Researcher: Our target is a DUF4288 domain-containing protein from Kangiellaceae, possibly just one domain of it. The binder is an antibody Fv, numbered sequentially along each chain.

Target: MKVFVIETHLLGGEQDHGVFECQENAQKYIEQNDSLHGSPEVLQLTVIGHIEQIGVVYAASSYDAEQDLLFFESVYGNRDDAQQAAGANGLVLRRKIIKKSDF

Starting design: VH: EVQLVESGGGLVQPGGSLRLSCATSGYTFDFYGIHWMRQAPGKGLEWVAGINILVDIASHNQRFMDRFTISVDKSTSTAYMQMNSLRAEDTAVYYCARRMVYFISGGADAFDVWGQGTLVTVSS VL: DIQMTQSPSSLSASVGDRVTITCRASQDIRKYLNWYQQKPGKAPKLLIYYASNLQSGVPSRFSGSGSGTDYTLTISSLQPEDFATYYCQQSYKRLITFGQGTKVEIK

Here is the predicted structure of the unmutated complex.
């Protein structure tokens, strides 16, 4: 299963704009939100692992203690796979997928 | 508009305490770190402490670790620095600044927005 | 801690001059180096991040370069508004450190 997220490449932009079911709606979100900075782009991701609940994914980010930064890893179909990727000090966020009809 | 506003500075006697506040607005507080820098009169910038709000992990300059403590209130998007056992050499303008701590690709962080500063004077 | 050493500590220059400021780290900081400008009575302003990336709204006469331990801020043609103090700052490690500053004064 594929989902779409918005990536900003420059400092100072918001990094979490949701998880979209389709590329077109992610692109419309960018176009409708003039406040987005950092040259926003749509990133396609393959959901990893079995899906616990239809319409829900888990975003995992690992923590780098040397830099004190979080780095996004991927989206997962279940919390356990996401937690394993995030590690002990990482972050797992439960995300409802923004459906084509929701937009 | 992203804004950081420091407050809580003032005149205090040696050995006293102050709590500085950094009120933030215009962005998603939880995805950033808040750091305190200080600048003594005529001197350069010095990092004091910071907190990665997303993971709730603080970092302190070892020079001040036992006297200065940073905290946050996510519900009001405000960071605090408790300063205890103040000394004359702590006299400075104290700035808060934000730092992006969450990256989807290639991490490149900096203090992109600063407050205006709040003056702390430690004097008999 | 990573020590950051700026050179020179101060300089005098005329409008239109090319100005170069250097920053040396006590260890390899892998381009995790930022530059700030500060005018009297004002908060610092970010100019350059990750050694060479220009912050939004900063004039293109500012540029950054370097790698490893040696980094440079260049102002290609100094303008009246560029008279200020400049700081480098490493963010390679969680314990943040700044250079001592370089004051750029009008000649």
């Amino acid at each position: 299963m594929k989902v779409f997220v918005i990536e900003t490449h420059l400092l100072g932009g918001e990094q979490d704009h949701g998880v979209f079911e389709c590329q077109e709606n992610a692109q419309k979100y960018i176009e409708q939100n003039d406040s987005l900075h950092g040259s926003p782009e749509v990133l396609q991701l393959t959901v990893i692992g079995h899906i616990e609940q239809i319409g829900v994914v888990y975003a995992a980010s690992s923590y780098d203690a040397e830099q004190d930064l979080l780095f996004f890893e991927s989206v997962y179909g279940n919390r356990d796979d996401a937690q394993q990727a995030a590690g002990a000090n990482g972050l797992v966020l439960r995300r409802k997928i923004i459906k084509k009809s929701d937009f | 508009e992203v804004q950081l506003v420091e407050s809580g500075g003032g005149l205090v006697q040696p050995g006293g305490s102050l709590r500085l506040s950094c009120a933030t607005s215009g962005y998603t507080f939880d995805f950033y770190g808040i750091h305190w820098m200080r600048q003594a009169p005529g001197k350069g910038l010095e990092w004091v402490a910071g907190i990665n709000i997303l993971v709730d992990i603080a970092s302190h300059n070892q020079r001040f670790m036992d006297r200065f403590t940073i905290s946050v209130d996510k519900s009001t998007s405000t960071a605090y620095m408790q300063m205890n056992s103040l000394r004359a050499e702590d006299t400075a303008v104290y700035y808060c600044a934000r730092r992006m701590v969450y990256f989807i690709s290639g991490g490149a962080d900096a203090f992109d927005v600063w407050g205006q500063g709040t003056l702390v004077t430690v004097s008999s | 801690d990573i020590q950051m050493t700026q050179s020179p500590s101060s300089l005098s220059a005329s409008v239109g001059d090319r100005v170069t400021i250097t920053c040396r780290a006590s260890q390899d900081i892998r381009k995790y180096l930022n530059w700030y400008q500060q005018k009297p009575g004002k908060a610092p302003k970010l100019l350059i991040y990750y050694a060479s990336n220009l912050q939004s709204g900063v004039p293109s006469r500012f540029s950054g370069s370097g790698s490893g331990t040696d980094y440079t801020l260049t102002i290609s043609s100094l303008q009246p508004e560029d008279f200020a103090t400049y700081y480098c700052q490493q963010s390679y490690k969680r314990l943040i450190t700044f250079g001592q500053g370089t004051k750029v004064e009008i000649k």

Where is the site?

Modeller: It spans several target strands, including Leu69 to Phe72, and the loops Leu10 to Asp16 and Ala65 to Gln67. Heavy CDR-H3 pairs backbone to backbone with target Leu70 and Phe72. However plausible they look, all structures and binding effects here are computed, not measured.

Researcher: The first round is light Y92E, in CDR-L3, where the tyrosine only grazes target Glu66 and Gln67. Would I regret ordering it?

Modeller: No, predicted binding improves, so this becomes the working design. The glutamate also just grazes those residues, but neighbouring light Ser91 gains a backbone hydrogen bond to target Gln67. The benefit may come indirectly, from how the loop sits.

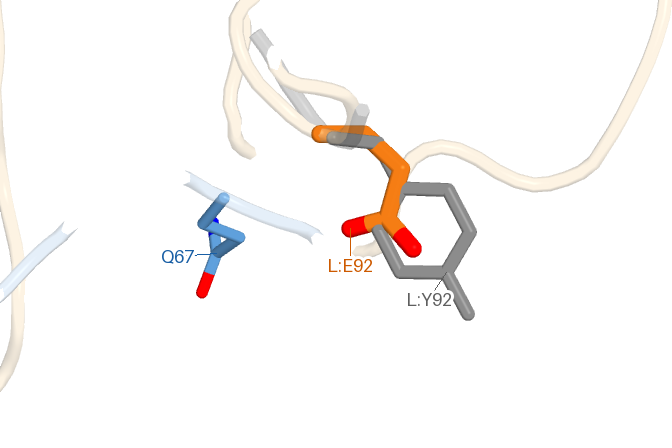
Light Y92E near target Gln67, with the old side chain gray, the new one orange and the target blue. Throughout, dashed lines are the polar contacts of just the one model drawn; the text follows the consensus of the predictions, so the two can differ.

Researcher: In CDR-H1, heavy Thr28 hydrogen-bonds to the backbone of target Glu14, and heavy Tyr32 packs against that residue. How do T28N and Y32R together alter the interaction?

Modeller: The predicted interaction is greatly diminished, with no reliable pose. Arginine might seem suited to a glutamate, but the pair may disturb the loop's fit. I can't separate the two edits.

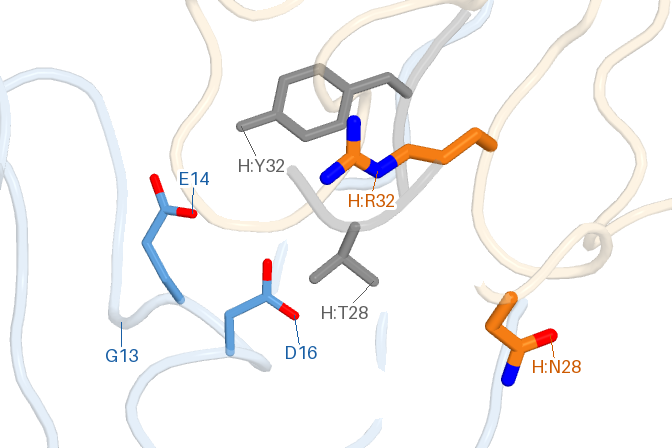
Heavy T28N and Y32R beside target Gly13, Glu14 and Asp16.

Researcher: Light Tyr32 in CDR-L1 rests on target Gln67, and light framework Tyr49 on target Leu10 and Leu11. Would Y32I with Y49M make the binder better?

Modeller: Probably not; it looks worse in the prediction. Light Ile32 hardly reaches Gln67, and light Met49 finds no lasting contact. The pose shifts, heavy Asn52 and Arg99 lose hydrogen bonds to the target backbone, and heavy Met100 leaves target Leu11. Those wider losses may matter more than either ring.

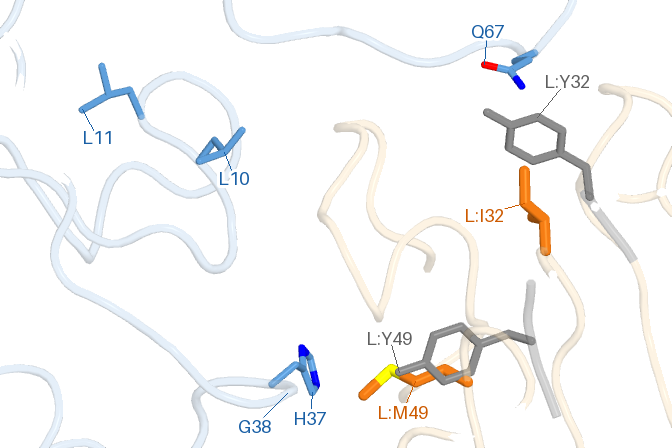
Light Y32I and Y49M with target Leu10, Leu11 and Gln67.

Researcher: Heavy Tyr27 in CDR-H1 brushes target Glu14. Heavy Arg99 in CDR-H3 forms a salt bridge with target Asp68, hydrogen-bonds to the Gln67 backbone and packs on Leu69. Do Y27E and R99I cost us anything?

Modeller: Yes, much of the predicted binding is lost, and no convincing pose emerges. Isoleucine can supply neither the charge nor those side-chain hydrogen bonds, making R99I the likelier cause, though Y27E could contribute.

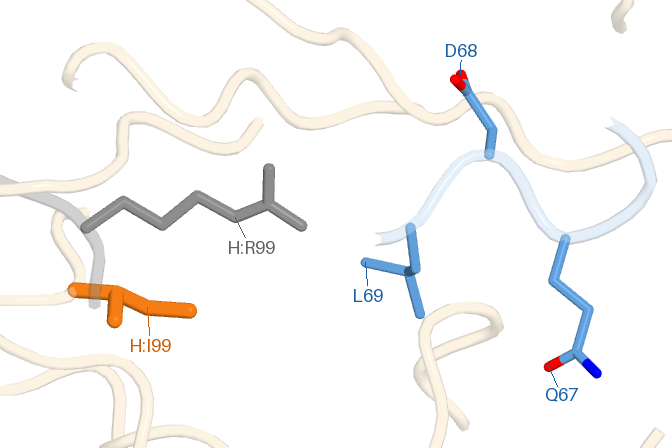
Heavy R99I with target Gln67, Asp68 and Leu69.

Researcher: Heavy Val55 in CDR-H2 packs against target Tyr63 and Leu70. After V55P, does binding go down?

Modeller: Yes, predicted binding falls sharply, and the binder can't be placed with confidence. Proline is nonpolar too, but it restricts the backbone and removes an amide hydrogen, which probably distorts the loop over this hydrophobic patch.

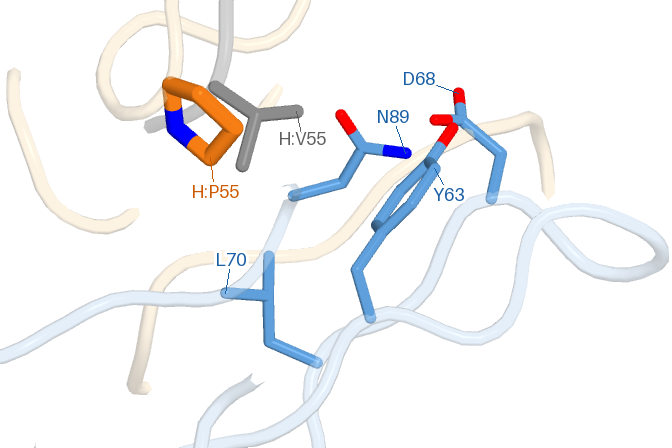
Heavy V55P, laid onto the earlier pose, near target Tyr63, Asp68 and Leu70.

Researcher: Heavy Ala108 in CDR-H3 skims target Leu11, near light Tyr49's contacts with Leu10 and Leu11. Is my colleague right that heavy A108Y with light Y49H binds more poorly than the working design?

Modeller: No, predicted binding is comparable. Heavy Tyr108 reaches target His9 and Leu10, light His49 keeps both leucines, and heavy Tyr32 gains a hydrogen bond to the target Gly12 backbone. The added contacts bring no evident benefit, so the edits aren't kept.

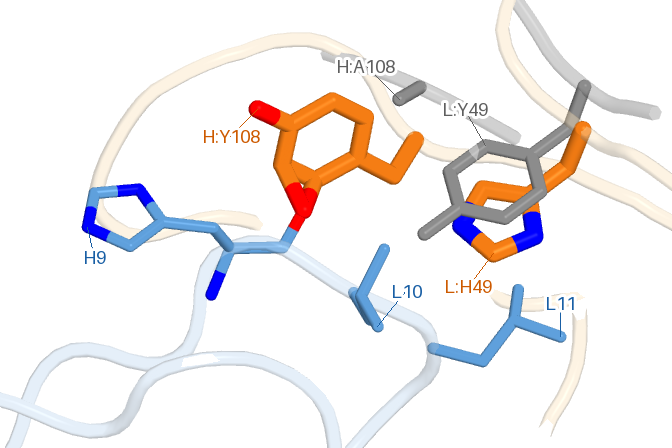
Heavy A108Y and light Y49H by target His9, Leu10 and Leu11.

Researcher: In the working design, heavy Phe31 of CDR-H1 leans on target Leu93. Is F31A something I'd regret?

Modeller: Not really; predicted binding is about unchanged. Alanine makes no consistent target contact, which suggests the ring contributes little. With no gain, phenylalanine stays.

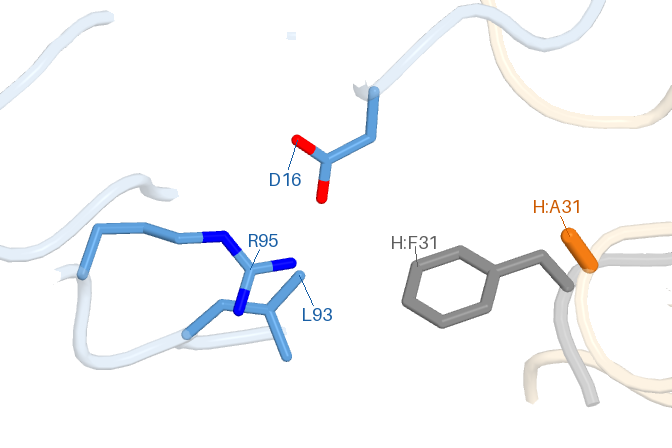
Heavy F31A near target Asp16, Leu93 and Arg95.

Researcher: Heavy Met100 in CDR-H3 and light Tyr49 both touch target Leu11, and the tyrosine also touches Leu10. What do heavy M100H and light Y49R do to the interaction?

Modeller: They leave it essentially unaltered in the prediction. Heavy His100 hydrogen-bonds to the Leu11 backbone and packs on target Gly12, while light Arg49 only brushes target His37. A polar contact may be offsetting lost packing. Neither edit is carried forward.

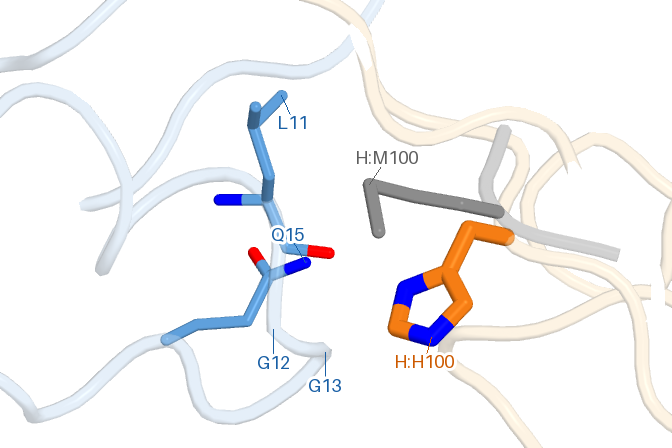
Heavy M100H with target Leu11, Gly12, Gly13 and Gln15.

Researcher: Heavy Phe103 packs on target Leu69 and Phe71 and pairs with the Leu70 and Phe72 backbone. Heavy Gly107 just reaches Phe71. Would F103V with G107P improve the binder?

Modeller: Probably not; predicted binding looks unchanged, so we keep neither. Heavy Val103 retains the pairing and Phe71, while Pro107 has no stable contact. Heavy residues 101 and 103 stop packing on Leu69, but heavy Ala108 meets target Leu11 and light Arg30 hydrogen-bonds to target Gln67. Valine suits strands, and the pairing may matter more than ring size.

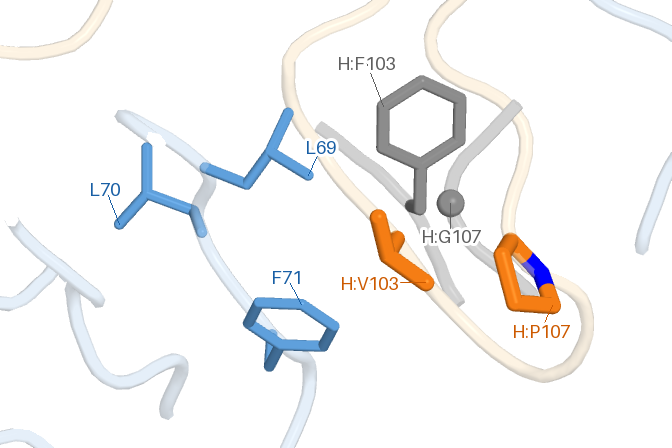
Heavy F103V and G107P along target Leu69, Leu70 and Phe71.

Researcher: Heavy Tyr32 packs on target Glu14. Heavy Tyr102 in CDR-H3 touches target Gln15, Ser61 and Phe72, hydrogen-bonding to Ser61. Is there a cost to Y32F with Y102I?

Modeller: No cost; predicted binding holds. Heavy Phe32 barely meets Glu14, and heavy Ile102 packs on Ser61 and target Leu70. Neither hydroxyl seems essential, perhaps because nonpolar packing compensates. The working design stands.

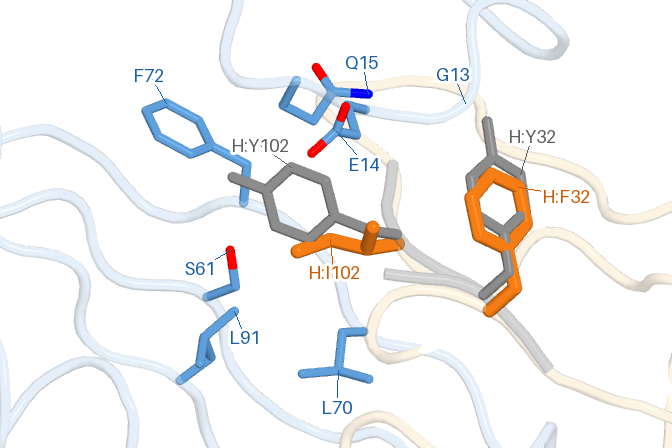
Heavy Y32F and Y102I with target Glu14, Gln15, Ser61, Leu70 and Phe72.

Researcher: Back to light Tyr32, resting on target Gln67. Does binding drop after Y32D alone?

Modeller: No, it stays level in the prediction, and the edit isn't adopted. Aspartate scarcely touches Gln67, heavy Met100 leaves target Leu11, and light Ser91 loses its hydrogen bond. So the ring looks dispensable, and that Ser91 bond is a doubtful explanation for the first round's gain.

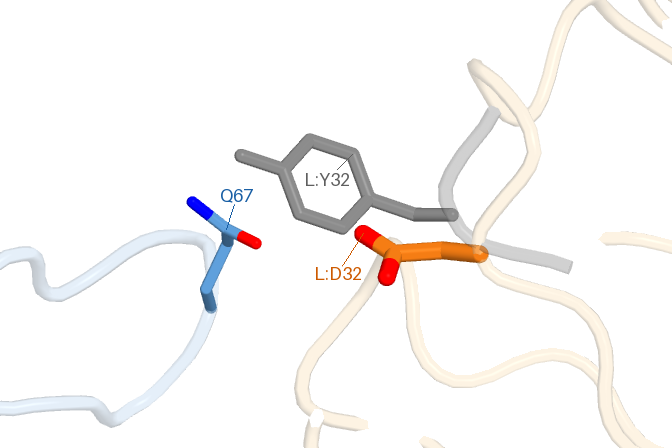
Light Y32D beside target Gln67.

Researcher: Heavy Asn52 in CDR-H2 hydrogen-bonds to target Asp68, including its backbone, and heavy Gly107 grazes target Phe71. My colleague thinks N52L with G107E binds more poorly. Is that true?

Modeller: Yes, far more poorly by prediction, with no trustworthy pose. Leucine is similar in size to asparagine but can't make its hydrogen bonds. That is my main suspect, especially as position 107 accepted proline, but glutamate there isn't tested separately.

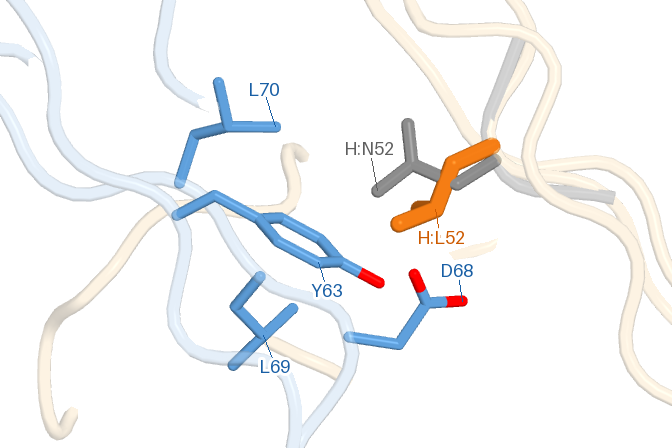
Heavy N52L, laid onto the earlier pose, near target Tyr63, Asp68, Leu69 and Leu70.

Researcher: Light Tyr49 still covers target Leu10 and Leu11. Would I regret Y49D by itself?

Modeller: Not really; expected binding is about the same. Aspartate barely reaches Leu11, and light Arg30 gains a hydrogen bond to target Gln67. Packing from position 49 appears optional, although nothing here favors replacing the tyrosine.

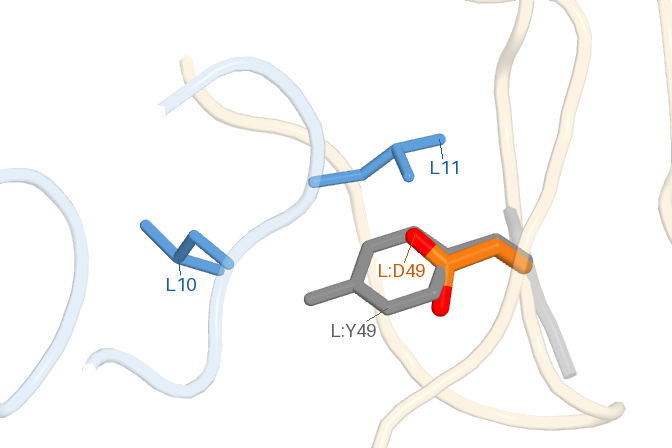
Light Y49D near target Leu10 and Leu11.

Researcher: In CDR-H3, heavy Met100 packs on target Leu11, and heavy Ile104 on target Glu7 and Phe72. How do M100P and I104F change the interaction?

Modeller: The predicted interaction is enhanced, and both join the working design. Heavy Pro100 keeps Leu11, while heavy Phe104 keeps Glu7 and Phe72 and adds target Val5 and Leu43. The ring plausibly covers more hydrophobic surface, and proline may stiffen the loop, but their shares are unknown.

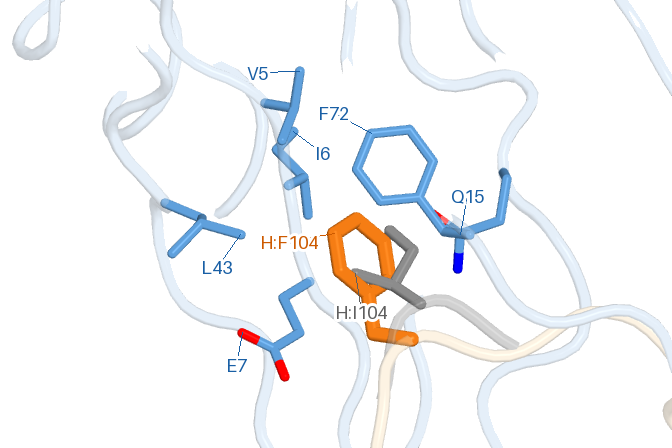
Heavy I104F with target Val5, Glu7, Leu43 and Phe72.

Researcher: Heavy Asp109 in CDR-H3 packs on target Leu69. Light Arg94 in CDR-L3 forms a salt bridge with target Asp68, hydrogen-bonds to Tyr63 and the Ala65 backbone, and pairs with the Glu66 backbone. Would heavy D109S with light R94E make the binder better?

Modeller: Probably, yes; predicted binding rises, and both are carried forward. Heavy Ser109 only skims Leu69, light Glu94 keeps just the backbone bond, and heavy Pro100 gains target Gly13. These contacts don't readily explain the gain. Removing a charge beside a leucine might help, but neither edit is isolated.

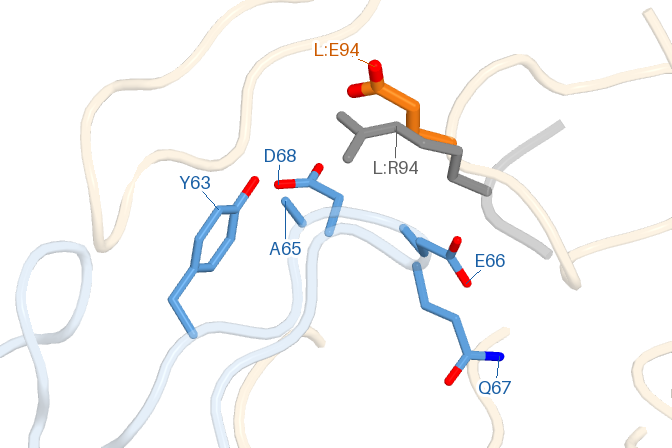
Light R94E with target Tyr63, Ala65, Glu66, Gln67 and Asp68.

Researcher: Heavy Arg99 now hydrogen-bonds to the backbone of target Gln67 and Asp68 and keeps its salt bridge. Heavy Ala108 brushes target Leu11 and Gly12. Do R99Y and A108T cost us binding?

Modeller: Yes, the predicted loss is large. The pose shifts, heavy Tyr99 has no lasting contact, heavy Thr108 grazes target Gln15, and heavy Pro100 leaves target Gly13. Since position 108 accepted tyrosine earlier, losing the arginine is the likelier cause, though it is never changed alone.

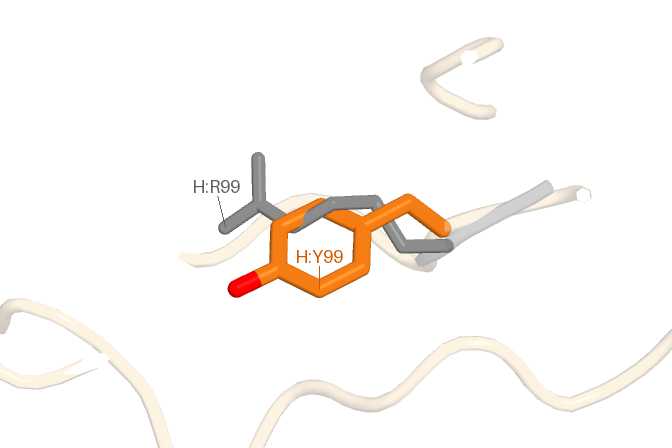
Heavy R99Y, with the old binder laid onto the new pose and no target residue close enough to draw.

Researcher: Which design comes out best?

Modeller: The one with heavy M100P, I104F and D109S and light Y92E and R94E. It is predicted to bind far better than the start, with moderate confidence in its interface.

Final design: VH: EVQLVESGGGLVQPGGSLRLSCATSGYTFDFYGIHWMRQAPGKGLEWVAGINILVDIASHNQRFMDRFTISVDKSTSTAYMQMNSLRAEDTAVYYCARRPVYFFSGGASAFDVWGQGTLVTVSS VL: DIQMTQSPSSLSASVGDRVTITCRASQDIRKYLNWYQQKPGKAPKLLIYYASNLQSGVPSRFSGSGSGTDYTLTISSLQPEDFATYYCQQSEKELITFGQGTKVEIK

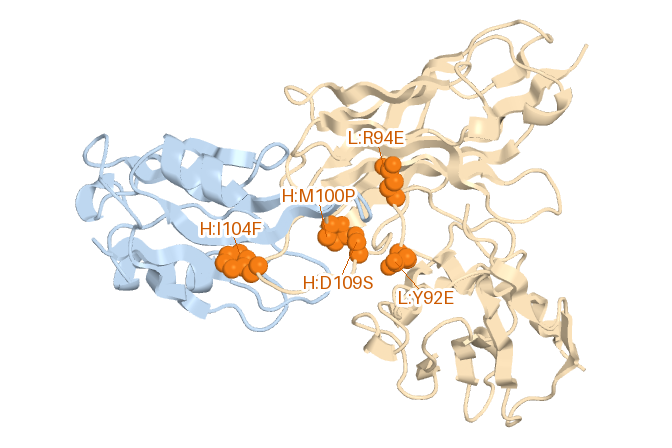
The final complex, with the target pale blue, the binder pale orange and the changed side chains as orange spheres.

Researcher: So what does this target want from a binder?

Modeller: The predictions favor polar partners for target Asp68, namely arginine at heavy 99 and asparagine at heavy 52. They favor heavy 101 and 103 pairing with the backbone of target Leu70 and Phe72, and valine at heavy 55 against target Tyr63 and Leu70. An aromatic ring at heavy 104, reaching target Val5 and Leu43, is favored alongside proline at heavy 100.

Light 92 does better as glutamate, and light 94 can give up its salt bridge, at least with serine at heavy 109. Heavy 31, light 32 and light 49 each tolerate losing their ring.

Avoid proline at heavy 55 and, on evidence from paired edits, replacing heavy Asn52 or Arg99 with side chains that can't keep their bonds to Asp68. The predictions also disfavor heavy T28N with Y32R, and light Y32I with Y49M.